An antibody Fv against oomycete ribosomal protein mL53

The target was large ribosomal subunit protein mL53 from Oomycota, possibly a single domain of it: MAARDVIRFLKKAEISFSSFDSRATGACEFYRQLNATKTKKVNPKCEVVYNVAVHGKSDPLIKLTFINDKQEKYHVPGRDVRDIFNDIEYHCSQIESDLEAQGKSMD

The starting Fv was: VH: EVQLVQSGAEVKKPGASVKVSCKASGYTFTSYPIHWVRQAPGQGLEWIGGISPLLDMTVYRRKFQGRVTMTADTSTSTVYMELSSLRSEDTAVYYCARQVYSGYFDVWGQGTLVTVSS VL: DVQVTQSPSSLSASVGDRVTITCRSSQSVQYDDVTNLLSWYLHKPGKAPQLLIYEASNRASGVPDRFSGSGSGTDFTLTISSLQPEDFATYYCMQYYNFPITFGQGTKVEIK

Predicted structure:
């Protein structure tokens, strides 16, 4: 649900974490939800990338490029996937509001 | 007492597959990745790959990509390594090892001899 | 890929000798000012490998004080201060800074 809402606002999502980092459960789940077939169908133009992670001392990282070309970085060690989506949805709502003020819609 | 106990020796013909098990005990299985390392006769240690049961993710050494599959069964605390299209140079002792902290291996299984011969 | 080279490939020593084994990586395995992602293992025929040193210089639990590790960046050393009968084995360094994880070719320590 949240992944389908969020992907509408994205040009690219780059998710980086070590495959063996126990703090990366949220980042890993975020990647899996965005990379799901049903989610990709909502916005096929969005590139979803998992970067092979460095050793487990580097923080799990989510880097997003939004449809307005702004980039945001989310350092997410130990963060639950729901909290990750909540933070991202805040920025998505700002983009939607800006488009509405311009008399536009998401599609 | 952390232990990794591996399945018994296997004898295989070229072209076959082998599936080696590694049963973990004495710790929270999902919290620690398991790696596989082999040693062919007269050779050094060679890393094959690893699996995180927590993240359900794998990383394989490139030379094994396409021939190796690692899986985890959390209900039995067991990791499996399956190697297909076996060749004589795959004859080796195969070890599983538990990764801790920054990525080193603190506990190893007893090893499983896999012999590939006609 | 990070290549790891040990020296010597083998050595002969007597009980009580000081033994030094070196490990050189093709690129730095240093993560930060104090942390180097290199470990040392002891391996005897028919036995599982045993962790000796992690993060270049930290002795693993239960490993005797005669084993020590040092070095940073690309150059690392394992030292056995007074060789014991149980120390005749093959020793491997392992870098775990980048995938693929790689081992040195091994150093066989034999009875003189």
């Amino acid at each position: 649900m949240a992944a389908r809402d969020v992907i509408r606002f994205l040009k690219k999502a780059e998710i980086s974490f070590s495959s063996f980092d126990s703090r990366a459960t949220g980042a890993c789940e975020f990647y899996r939800q965005l990379n799901a077939t049903k989610t990709k169908k909502v916005n096929p133009k969005c590139e979803v990338v998992y970067n092979v992670a460095v050793h487990g001392k580097s923080d799990p990282l989510i880097k997003l490029t939004f449809i307005n070309d702004k980039q945001e970085k989310y350092h997410v060690p130990g963060r639950d996937v729901r909290d990750i989506f909540n933070d991202i949805e805040y920025h998505c709502s700002q983009i939607e509001s800006d488009l509405e003020a311009q008399g536009k819609s998401m599609d | 007492e952390v232990q990794l106990v591996q399945s018994g020796a296997e004898v295989k013909k070229p072209g076959a597959s082998v599936k080696v098990s590694c049963k973990a005990s004495g710790y929270t299985f999902t919290s620690y990745p398991i790696h596989w390392v082999r040693q062919a006769p007269g050779q050094g240690l060679e890393w094959i790959g690893g699996i995180s049961p927590l993240l359900d993710m794998t990383v394989y050494r490139r030379k094994f990509q396409g021939r190796v599959t690692m899986t985890a069964d959390t209900s039995t605390s067991t990791v499996y390594m399956e190697l297909s299209s076996l060749r004589s140079e795959d004859t080796a002792v195969y070890y599983c090892a538990r990764q801790v902290y920054s990525g080193y291996f603190d506990v190893w299984g007893q090893g499983t001899l896999v012999t590939v011969s006609s | 890929d990070v290549q790891v080279t040990q020296s010597p490939s083998s050595l002969s020593a007597s009980v009580g000798d000081r033994v030094t084994i070196t490990c050189r990586s093709s690129q730095s395995v240093q993560y930060d000012d104090v942390t180097n992602l290199l470990s040392w293992y002891l391996h005897k025929p028919g036995k599982a490998p045993q962790l000796l040193i992690y993060e270049a210089s930290n002795r693993a639990s239960g490993v005797p004080d005669r084993f020590s590790g040092s070095g940073s960046g690309t150059d690392f050393t394992l030292t056995i201060s007074s060789l014991q009968p149980e120390d005749f084995a093959t020793y491997y360094c392992m870098q775990y800074y980048n995938f693929p994880i790689t081992f040195g070719q091994g150093t066989k320590v034999e009875i003189k």

The site combined a target loop from Ser19 to Ser22, containing Phe20, with another from Val54 to Ser58. Beside them lay strand residues such as Phe17 and Tyr50, and the helical residues Thr25, Cys28 and Arg32. HC and LC mark the binder's heavy and light chains, and residues with neither label are the target's. Numbering is sequential along each chain.

All structures and outcomes here were computed, and none was checked in the laboratory. Each step made one or two swaps in the parent, meaning the best design up to that point. The starting Fv could not be placed reliably on the target.

Step 1 put lysine in place of LC Tyr97, and the variant scored above the start, becoming the parent. The Fv now had a defined pose, in which the lysine only grazed target Val54 and His55. Such light contact did not explain the gain.

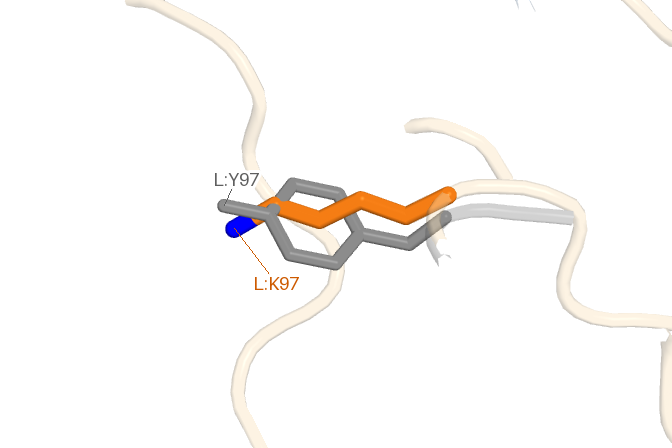
Lysine (new, orange) in place of LC Tyr97 (old, gray), with the old binder laid onto the new pose and no target residue, blue elsewhere, near enough to draw. Only one of the repeated predictions is pictured each time, with dashes for its possible hydrogen bonds; the text follows the consensus of the predictions, so the two can differ.

Step 2, aspartate in place of LC Tyr31, was predicted to bind worse and was dropped. The tyrosine had rested against target His55 and Lys57 and hydrogen-bonded to the backbone of Ser58. With aspartate the pose became uncertain, perhaps because a short carboxylate could not cover this loop as a broad ring did.

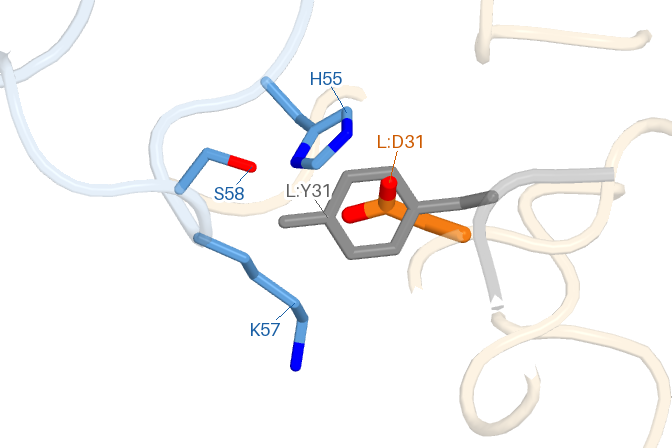
Aspartate in place of LC Tyr31, with target His55, Lys57 and Ser58.

Step 3 tried aspartate in place of HC Leu55, which was far inferior by the score and was discarded. This CDR-H2 leucine had packed against target Phe17, Ser19 and Thr25, while its backbone hydrogen-bonded to Arg32. The variant had no reliable pose. Burying a charge against this partly nonpolar surface was probably costly.

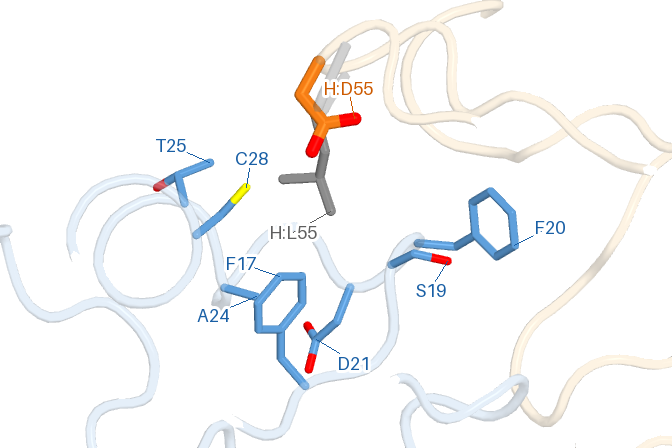
Aspartate in place of HC Leu55, overlaid on the earlier pose, with target residues including Phe17, Ser19 and Thr25.

Step 4 combined aspartate in place of HC Ser31 with glutamate in place of HC Gly103. The modelled interface improved, and both swaps were carried forward. The serine had made no consistent contact, and the aspartate only brushed target Ser22. In CDR-H3, the glycine had skimmed Val54 and His55, whereas the glutamate lay against Lys57 and formed a salt bridge with it.

Elsewhere, HC Leu54, HC Leu55 and HC Val59 gained packing against target Thr25, Cys28 and Phe20, respectively, while hydrogen bonds to the backbone of Ser19, Val54 and Gly56 disappeared. The new charge pair was a plausible source of the gain, but neither swap was tested alone.

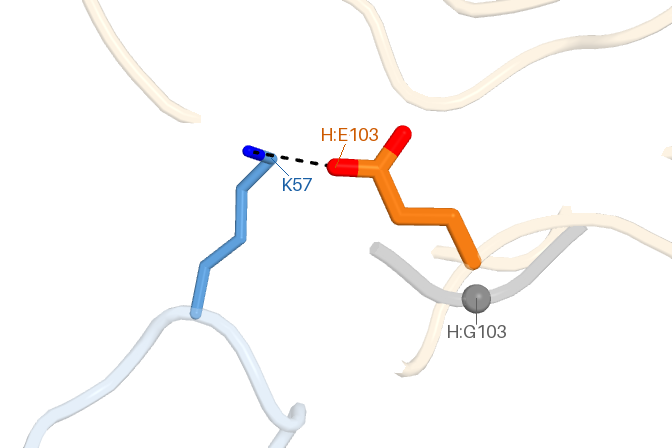
Glutamate in place of HC Gly103, with target Lys57 and the old binder laid onto the new pose.

With tryptophan in place of HC Pro33, step 5 scored far below the parent, which stood. The CDR-H1 proline had sat against target Phe20, and the variant could not be placed with confidence. The bulky indole probably did not fit a space that suited proline's compact ring.

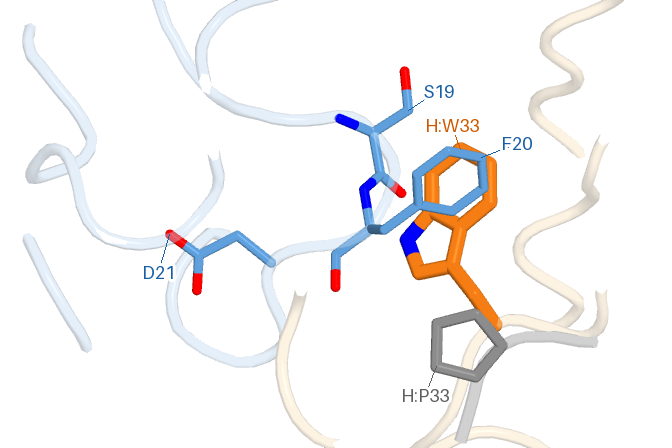
Tryptophan in place of HC Pro33, overlaid on the earlier pose, with target Ser19, Phe20 and Asp21.

Step 6 paired alanine in place of HC Leu55 with methionine in place of LC Phe99. The pair was expected to hurt greatly and was not kept. By then the leucine contacted target Phe17, Ser19, Ala24, Thr25 and Cys28, and the phenylalanine leaned on Phe20. No dependable pose remained after the swaps. Alanine may have left the leucine's patch uncovered, though its effect could not be separated from the methionine's.

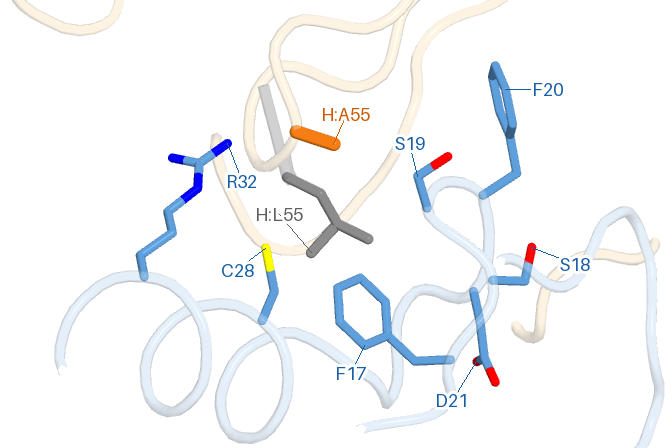
Alanine in place of HC Leu55, with target residues including Phe17, Ser19, Cys28 and Arg32.

In step 7, valine in place of HC Gly50 was predicted to bind far worse, so the glycine stayed. It had been just within reach of target Phe20, and with valine the pose was unresolved. Glycine's lack of a side chain may have left room for the target's ring.

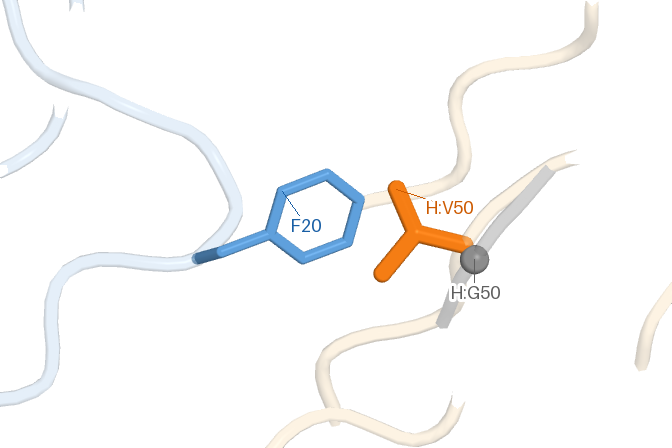
Valine in place of HC Gly50, overlaid on the earlier pose, with target Phe20.

Step 8, threonine in place of LC Glu55, scored about level with the parent and was not adopted. The CDR-L2 glutamate had formed a salt bridge with target Lys57, while threonine made no lasting contact. HC Ser102 also shifted its packing from Gly56 to Phe20. The lost bridge seemed dispensable, possibly because HC Glu103 still paired with the same lysine.

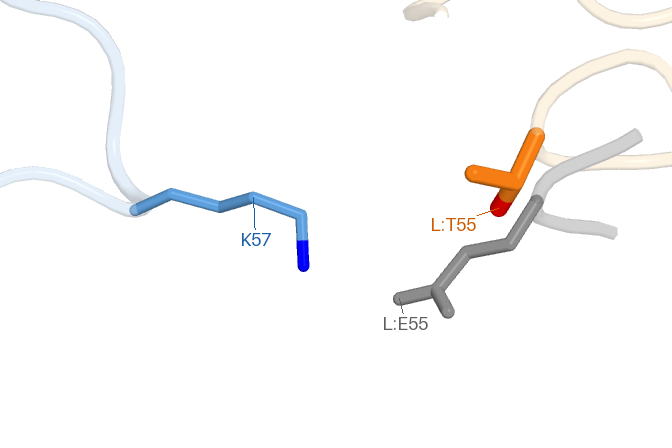
Threonine in place of LC Glu55, with target Lys57.

Step 9 put asparagine in place of HC Pro33, and the modelled interface deteriorated, leaving the parent unchanged. Asparagine kept the packing against target Phe20 and added a hydrogen bond to its backbone. However, HC Leu55 lost Phe17, and HC Ser102 again traded Gly56 for Phe20. Together with the tryptophan result, this suggested a preference for a side chain both compact and nonpolar.

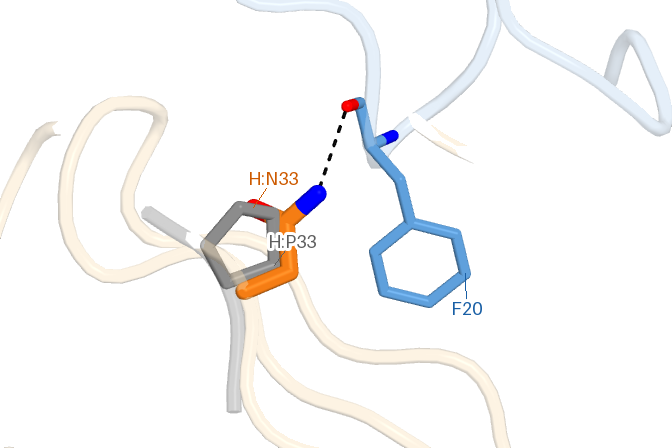
Asparagine in place of HC Pro33, with target Phe20.

Step 10 introduced arginine in place of HC Ser102 and valine in place of LC Lys97. The variant was inferior by the score and was set aside. The serine had hydrogen-bonded to the backbone of target Phe20 and contacted Gly56. Arginine instead lay against Lys57, bringing like charges together, while HC Glu103 lost its packing there and HC Leu55 lost Phe17. Valine, like the lysine before it, only grazed His55, and it also brushed Val54. The contacts changed more around the arginine, but either swap could have contributed.

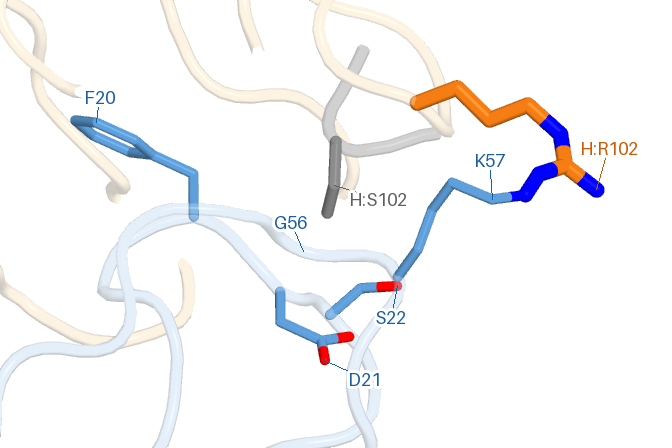
Arginine in place of HC Ser102, with target residues including Phe20, Gly56 and Lys57.

In step 11, alanine in place of LC Phe99 was predicted to bind better, and this variant became the parent. The CDR-L3 position exchanged its contact with target Phe20 for one with Val54. Packing was also lost between HC Leu55 and Phe17, HC Ser102 and Gly56, and HC Glu103 and Lys57, although that salt bridge survived. The contacts alone did not account for the gain, but the smaller side chain may have eased crowding near Phe20.

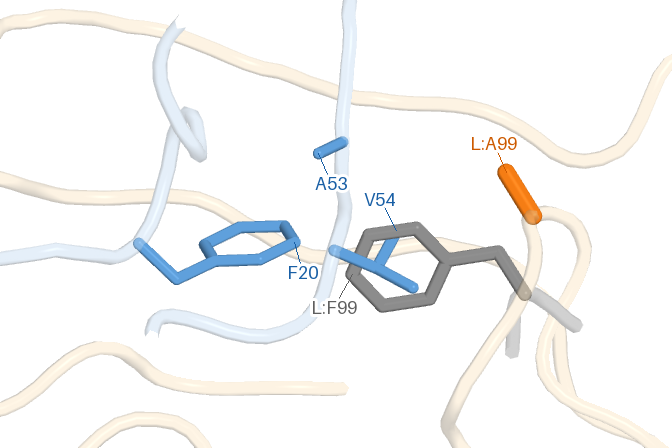
Alanine in place of LC Phe99, with target Phe20, Ala53 and Val54.

Step 12 tried glutamate in place of LC Tyr31, which scored below the parent and was dropped. The tyrosine had covered both target His55 and Lys57. Glutamate still packed against His55 and hydrogen-bonded to it and Ser58, but no longer covered Lys57. As with aspartate, an acid seemed a poor substitute for the aromatic surface.

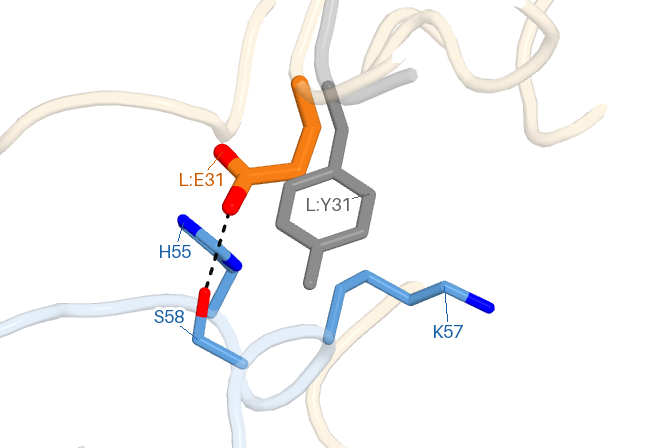
Glutamate in place of LC Tyr31, with target His55, Lys57 and Ser58.

Valine in place of HC Leu55, in step 13, was expected to hurt severely and was rejected. Leucine had spanned target Ser19, Ala24, Thr25 and Cys28, with its backbone bonded to Arg32, whereas valine gave no trustworthy pose. Hydrophobicity alone was apparently not enough, and leucine's reach and shape probably mattered too.

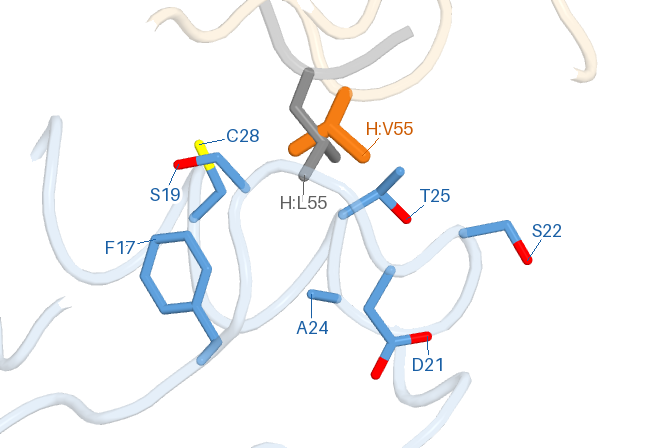
Valine in place of HC Leu55, overlaid on the earlier pose, with target residues including Ser19, Ala24, Thr25 and Cys28.

Step 14 brought arginine in place of HC Glu103 and glycine in place of LC Ala99. The modelled interface deteriorated sharply, and neither swap was kept. The glutamate's salt bridge to target Lys57 vanished, and arginine instead hydrogen-bonded to Ser18 and lay against Phe20 and His55. Glycine gave up alanine's contact with Val54. The hydrogen bond to the Phe20 backbone also passed from HC Ser102 to HC Gln99. Charge reversal, the missing methyl group or both could have been responsible.

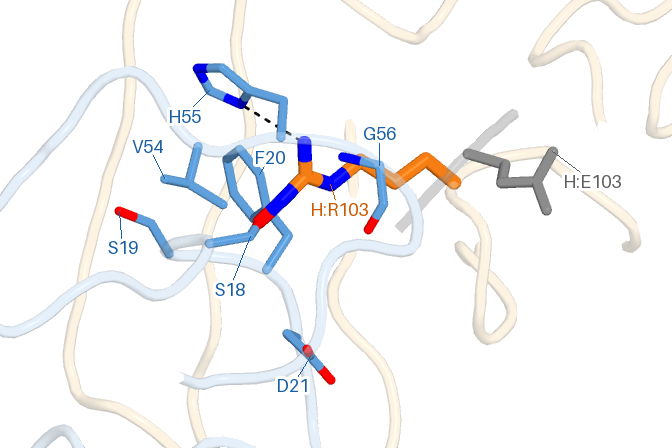
Arginine in place of HC Glu103, with target residues including Ser18, Phe20 and His55.

Step 15, isoleucine in place of HC Ser52, scored far below the parent and was discarded. Serine had only lightly touched target Ser19 and Phe20, yet isoleucine left the pose in doubt. A larger, branched side chain probably lacked room so close to that loop.

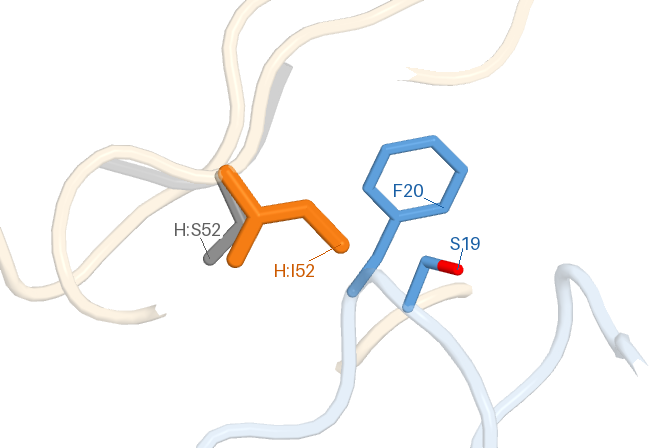
Isoleucine in place of HC Ser52, overlaid on the earlier pose, with target Ser19 and Phe20.

The best design came from step 11 and carried HC Asp31, HC Glu103, LC Lys97 and LC Ala99. It was far superior to the start by the score, and its interface was predicted with confidence.

Its sequence was: VH: EVQLVQSGAEVKKPGASVKVSCKASGYTFTDYPIHWVRQAPGQGLEWIGGISPLLDMTVYRRKFQGRVTMTADTSTSTVYMELSSLRSEDTAVYYCARQVYSEYFDVWGQGTLVTVSS VL: DVQVTQSPSSLSASVGDRVTITCRSSQSVQYDDVTNLLSWYLHKPGKAPQLLIYEASNRASGVPDRFSGSGSGTDFTLTISSLQPEDFATYYCMQYKNAPITFGQGTKVEIK

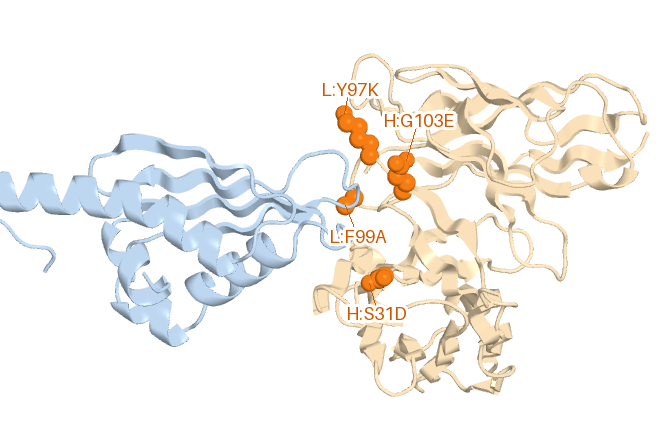
The whole final complex, with the target pale blue, the binder pale orange and side chains that differ from the start as orange spheres.

The predictions favored a close but uncrowded fit around target Phe20. HC Pro33, HC His35 and HC Val59 packed against it, HC Ser102 hydrogen-bonded to its backbone, and HC Gly50 and HC Ser52 stayed small. The neighboring helix and strands took hydrophobic side chains from HC Leu54, HC Leu55 and HC Met57, with CDR-H2 backbone hydrogen bonds to target Arg32. On the other loop, the predictions favored aromatic LC Tyr31 and aliphatic LC Leu37 against target His55 and Lys57, small LC Ala99 alongside LC Ile101 at Val54, and an acidic partner for Lys57. HC Glu103 and LC Glu55 both supplied that charge, though the latter appeared replaceable.

The predictions disfavored added bulk at HC positions 33, 50 and 52, a shorter or charged replacement for HC Leu55, and an acid in place of LC Tyr31. At both HC Pro33 and LC Tyr31, a ring that packed well scored above a polar side chain that added hydrogen bonding.